# Designing a minibinder against a Tumebacillus ACT domain-containing protein

A lone tryptophan, at the end of a loop between two strands, marked the binding site on the target, an ACT domain-containing protein from Tumebacillus.

Target sequence: MTHALFICCSNPVQILGPVAMSLTQEGLSMDAMTISQREELAELHLSVTGDEDAVERFRKQLQDVRGVQLATNLSTDEQGWFISSQINEVYA

Starting minibinder, 94 residues: SRKTIITLEVRHKALRLVLTIVIIEKDGEVVVEVEVEVVDKNGKPVSMTVEVEKEEGGYVRIIVIVYVDGKKVLKLDHVVKAPNVTKIKVSSSQ

The two are predicted to dock like this:
Amino acid sequence: MTHALFICCSNPVQILGPVAMSLTQEGLSMDAMTISQREELAELHLSVTGDEDAVERFRKQLQDVRGVQLATNLSTDEQGWFISSQINEVYA
Amino acid sequence: SRKTIITLEVRHKALRLVLTIVIIEKDGEVVVEVEVEVVDKNGKPVSMTVEVEKEEGGYVRIIVIVYVDGKKVLKLDHVVKAPNVTKIKVSSSQ
């Protein structure tokens, strides 16, 4: 089963180490990774193959990494899914 | 007060899912509103389950499972930081 992970963070370079460590610890294979820099946030798209429980633990480890604002796991038997996000804050 | 709006959009073929999370921090209370909309542009029958739970460490976890023609096509497992949540509201539409 293939999992698409989508991560929004402030500094993608600083989270690459934690990502690699967590993948290794959980025995997961990373099939692809792309990084897109937006104005204030970077978006990381990971394609990961492995056990569903291991992917859930991997996502949980990533959500605790400093600078990560959003982590999402999309599980599907089909390819070609697109994910995008928007985060807005309002003060009053 | 502080209001955070997070929108996540997922698309595949004729299927479109929009997850909207609104986090409202006011007077020491934290309210999380979750809205999920799923549409099939071809009009196929769509149903979904939405589960929202408080998770250790001050997180709210949102799990959405989408069915098209009675078949599971997608599981979305999303987590946001929302410490001290006092109320959760959930709605869904198709």

Every structure and binding outcome here is a prediction, with no affinity measurement behind it.

In the starting model, the binder's first strand paired with the target backbone from Phe82 to Ala92, and its sixth strand paired with target Ala71 to Ser75. Between those stretches lay the loop carrying the tryptophan, Trp81. The binder's fourth and fifth strands met a helical face that included target Glu56, Arg59 and Lys60. Each round tested one binder substitution against the reference, the best design up to that point.

Round 1. L74I, in the sixth strand, left predicted binding about the same and was not kept. Binder Leu74 had rested against the target's own Leu74 and Trp81, and isoleucine touched the same partners. This hydrophobic patch appeared to accept either branching pattern.

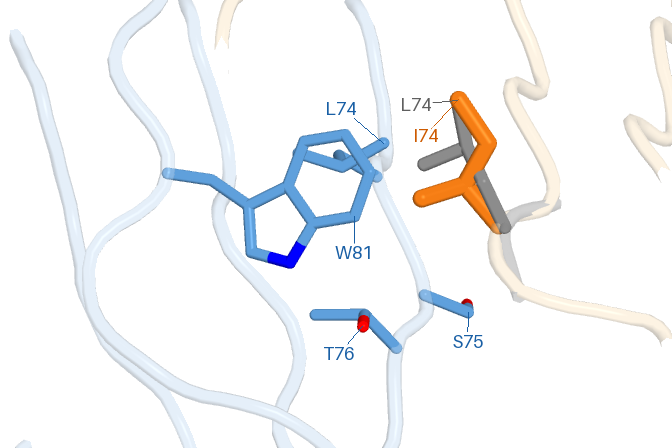
L74I is shown with the old side chain in gray, the new one in orange, and target Leu74, Ser75, Thr76 and Trp81 in blue. Only one of the repeated predictions is pictured each time, with dashes for its possible hydrogen bonds; the discussion ignores those that don't recur across predictions.

Round 2. L76Y, further along that strand, gave a far poorer predicted binder and was discarded. The leucine had lain against target Thr72. The tyrosine variant could not be placed reliably on the target, so its contacts were unknown. A large, polar-tipped ring may have been too bulky for the space beside the paired strands.

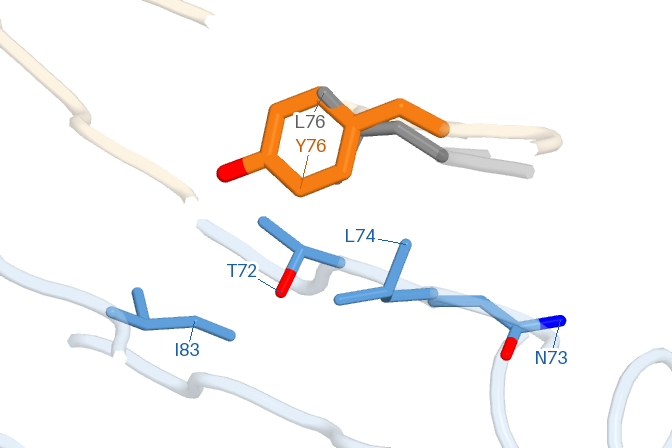
L76Y is shown with target Thr72, Asn73, Leu74 and Ile83.

Round 3. H12Y, at the end of the first strand, produced a far better predicted binder, which became the reference. Histidine had touched target Glu78, Gly80 and Trp81, hydrogen bonding to Glu78 and the backbone of Gln79 and Gly80. Tyrosine lay against target Thr76, Glu78 and Trp81, and bonded to Asp77 and the Glu78 backbone. Nearby, binder Lys13 gained a salt bridge to target Asp77, binder Val73 exchanged its bond to target Thr76 for backbone pairing with Asp77, and binder Leu74 reached Thr76. Binder Val10 and Leu15 lost touch with the tryptophan. The longer ring and its hydroxyl probably supported a fit to the loop that outweighed those losses.

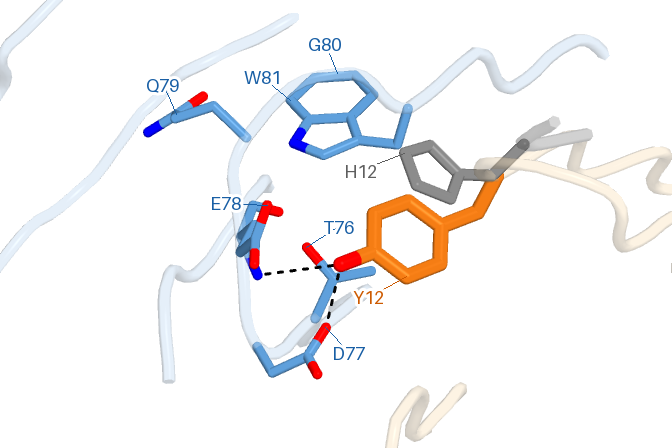
H12Y is shown with the target segment from Thr76 to Trp81.

Round 4. R11Q, in the first strand, made no appreciable difference to predicted binding, so arginine stayed. Glutamine preserved the backbone hydrogen bonding with target Phe82 but gave up arginine's packing against that residue, while binder Lys13 gained contact with target Glu78. The packing on Phe82 seemed dispensable.

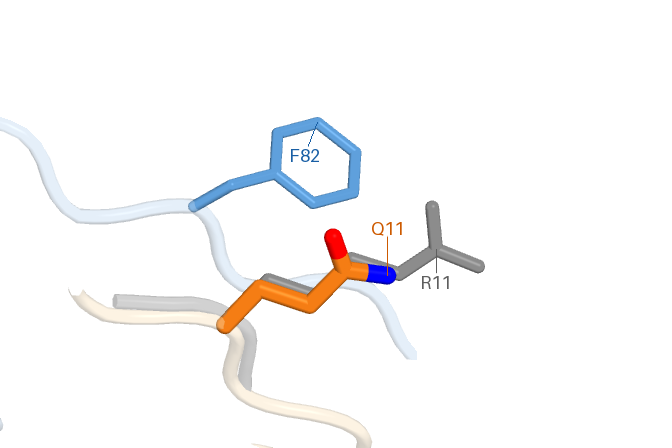
R11Q is shown beside target Phe82.

Round 5. With V79S, in the sixth strand, the design was a better predicted binder and replaced the reference. Valine had leaned on Arg59 and Gln63 of the target helix. Serine instead hydrogen bonded to Arg59, and binder Glu55 gained a salt bridge with target Lys60. A small hydroxyl plausibly suited these polar neighbours better than valine's methyl groups, though the new salt bridge may also have contributed.

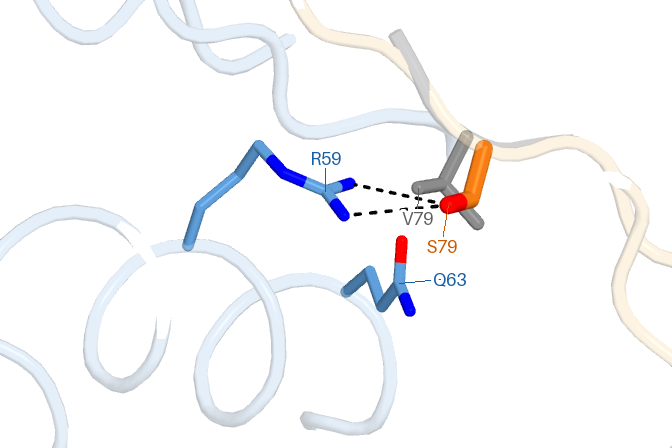
V79S is shown with target Arg59 and Gln63.

Round 6. K72L, in the sixth strand, yielded a comparable predicted binder and was not adopted. Lysine and leucine both touched target Met1. That contact apparently had no need for a positive charge, with leucine standing in for the hydrocarbon stem of lysine.

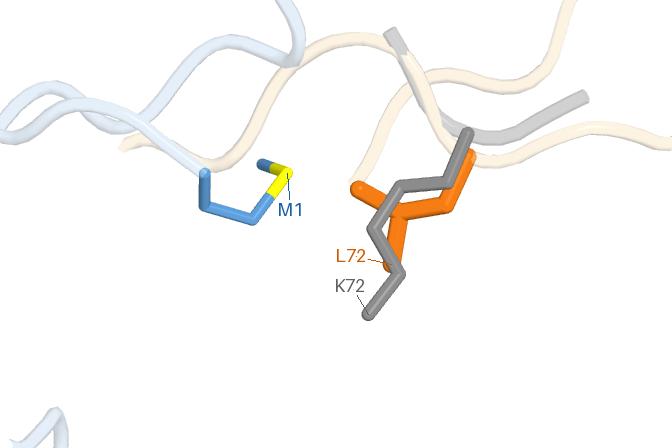
K72L is shown next to target Met1.

Round 7. Y12M made the design a poorer predicted binder, and tyrosine was retained. Methionine still lay against target Thr76, Glu78 and Trp81, but lacked the hydrogen bonds to Asp77 and the Glu78 backbone. Binder Val73 slipped from target Asp77 back to Thr76, binder Lys13 lost a salt bridge with target Glu78, and binder Lys72 left target Met1. Nonpolar contact alone seemed insufficient to hold the arrangement around the loop.

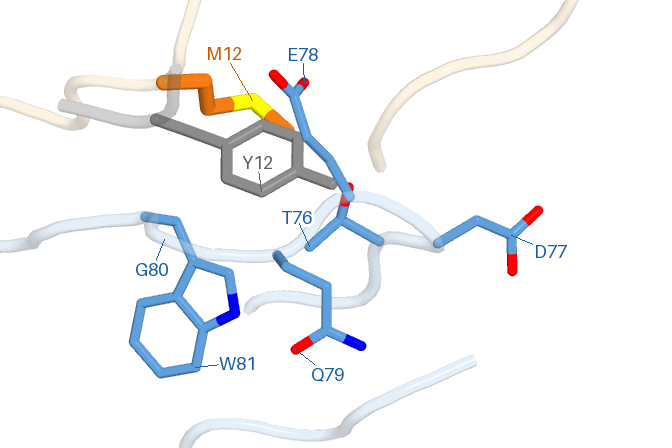
Y12M is shown with target residues Thr76 through Trp81.

Round 8. After I5K, in the first strand, predicted binding was essentially unchanged, and the reference stood. Both residues met target Asn88 through backbone hydrogen bonding. Strand pairing uses main-chain atoms, which probably explained why a charged side chain could replace a hydrophobic one.

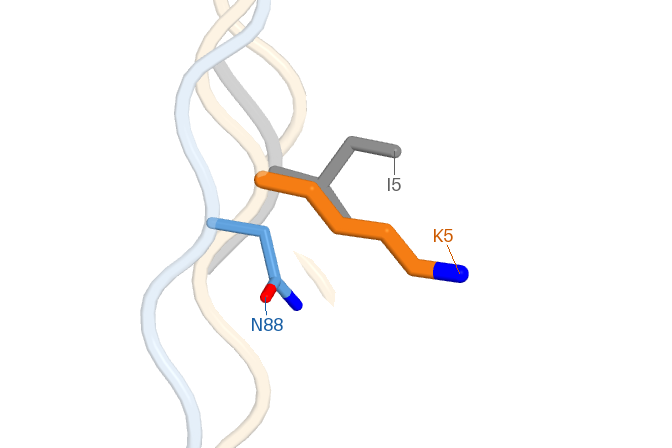
I5K is shown alongside target Asn88.

Round 9. R11L gave neither a better nor a poorer predicted binder and was set aside. Leucine reproduced both arginine's backbone pairing with target Phe82 and its packing there. Offering the aromatic ring a more hydrophobic neighbour brought no evident benefit.

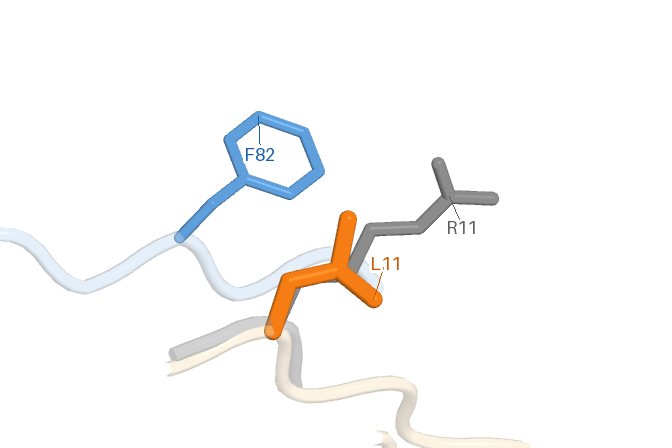
R11L is shown with target Phe82.

Round 10. E9L, also in the first strand, came out level with the reference in predicted binding and was not carried forward. Backbone pairing with target Ser84 persisted. Neither side chain made a contact of its own with the target, so removing the negative charge presumably cost little.

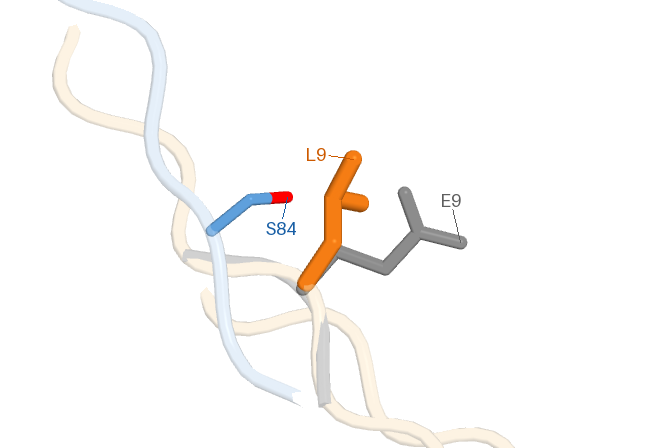
E9L is shown beside target Ser84.

Round 11. I5M resulted in a similar predicted binder, and isoleucine remained. Methionine kept the main-chain link to target Asn88 and added nothing else. As with lysine, the result suggested that this position contributed mainly through its backbone.

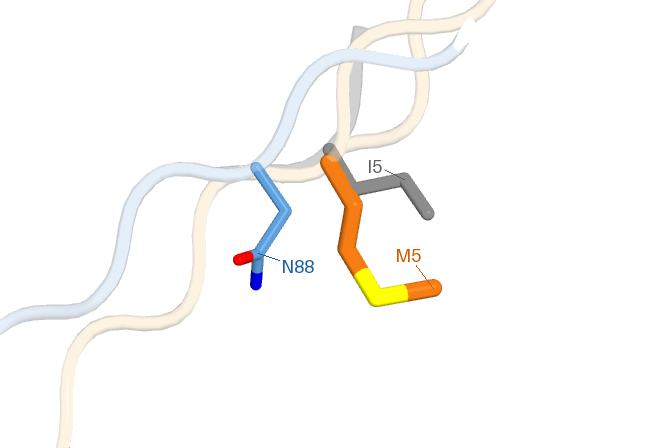
I5M is shown near target Asn88.

Round 12. The K72W variant was a far poorer predicted binder and was dropped. Whereas lysine had touched only target Met1, tryptophan also reached Ser75, Thr76 and Asp77. The contacts alone did not explain the decline. Since leucine had been tolerated, losing the charge was an unlikely cause, and the bulky indole may instead have crowded the entrance to the target loop.

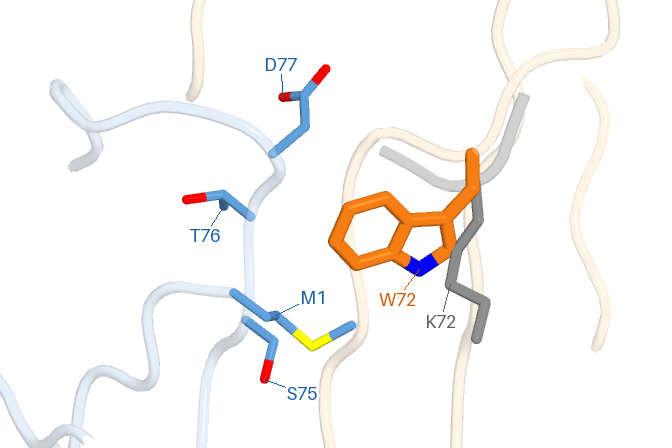
K72W is shown with target Met1, Ser75, Thr76 and Asp77.

Round 13. R11T had little effect on predicted binding, leaving the reference in place. Threonine, like glutamine, maintained backbone pairing with target Phe82 without packing against it. Charged, polar and hydrophobic side chains had now served about equally here, which pointed to the backbone as the part that mattered.

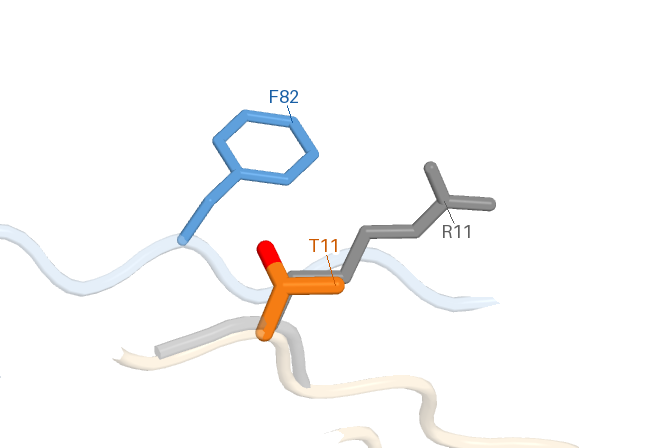
R11T is shown next to target Phe82.

Round 14. K3L, near the start of the first strand, gave a roughly equivalent predicted binder and was not kept. Leucine paired with the backbone of target Val90 just as lysine had. Elsewhere, binder His78 stopped packing against target Thr72, with no apparent penalty.

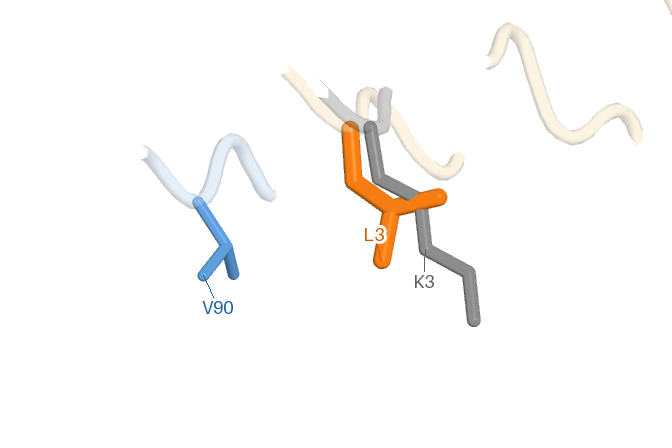
K3L is shown alongside target Val90.

Round 15. V73I, in the sixth strand, led to a far poorer predicted binder, so valine stayed. Valine had touched target Asp77 and paired with its backbone. Isoleucine instead contacted target Trp81 and bonded through its backbone to Thr76. Binder Tyr12 lost its contact with Thr76 and its bonds to Asp77 and the Glu78 backbone, gaining a different bond to Glu78, while binder Val10 and Leu15 returned to Trp81. A single added methylene group thus appeared to push the loop contacts back toward their starting pattern.

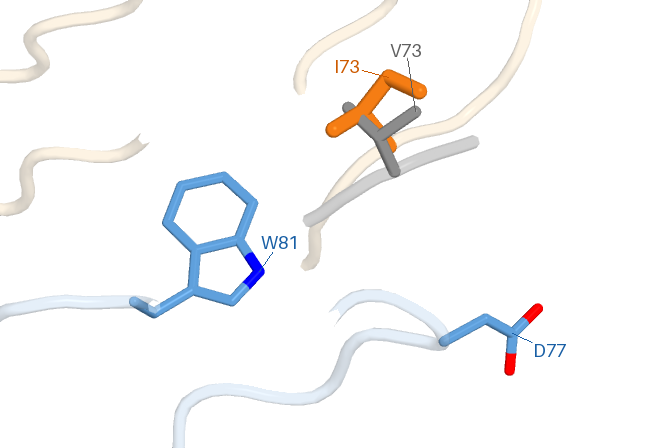
V73I is shown with target Asp77 and Trp81.

Round 16. R61Y, in the fifth strand, made a better predicted binder, which became the reference. Arginine had formed a salt bridge with target Glu56 but sat close to the positive charges of target Arg59 and Lys60. Tyrosine lay against Glu56 and hydrogen bonded to it. Binder Asp77 gained contact with Glu56 and lost its salt bridge to Arg59, and binder His78 ceased packing against target Thr72. Relief of charge repulsion, with Glu56 still engaged, probably outweighed the lost salt bridges.

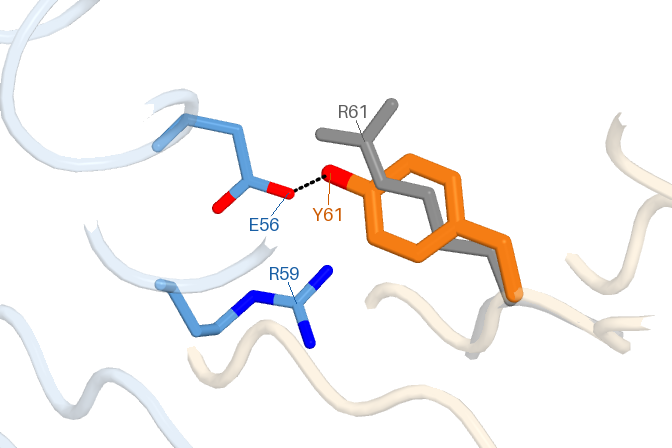
R61Y is shown with target Glu56 and Arg59.

The best design overall combined H12Y, V79S and R61Y. It was a far better predicted binder than the starting design, and its interface was modelled with confidence.

Final sequence: SRKTIITLEVRYKALRLVLTIVIIEKDGEVVVEVEVEVVDKNGKPVSMTVEVEKEEGGYVYIIVIVYVDGKKVLKLDHSVKAPNVTKIKVSSSQ

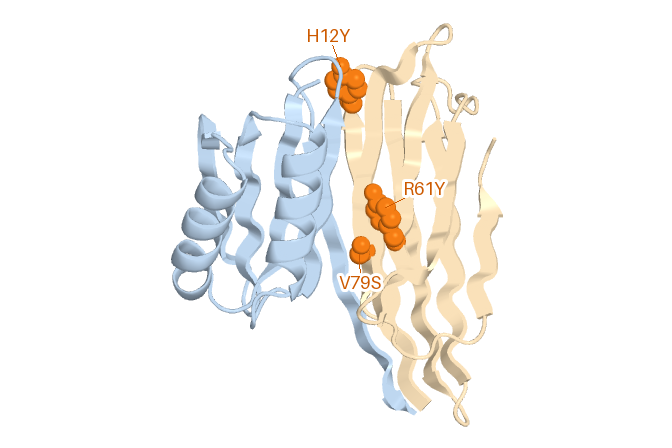
The whole final complex is shown with the target in pale blue, the binder in pale orange, and the side chains changed by H12Y, V79S and R61Y as orange spheres.

The predictions favored a binder that paired its first and sixth strands with the target's strands. Binder positions 3, 5, 9 and 11 supplied backbone hydrogen bonds and tolerated every side chain tried, without gain. Hydrophobic binder residues accompanied this pairing, including Leu8, Val10, Leu74 and Leu76. Isoleucine served equally at position 74, whereas tyrosine at 76 was strongly disfavored.

At the target's Trp81 loop, the models preferred tyrosine at binder position 12, where it could both pack and hydrogen bond, together with valine at 73, whose backbone paired with target Asp77. They argued against extra bulk nearby, whether tryptophan at 72 or even isoleucine at 73, although each made new contacts.

Against the target helix, the predictions favored neutral hydrogen-bonding side chains: a small serine at binder position 79 for target Arg59 and Gln63, and tyrosine at 61 for target Glu56. A positive charge at 61, so near target Arg59 and Lys60, appeared best avoided.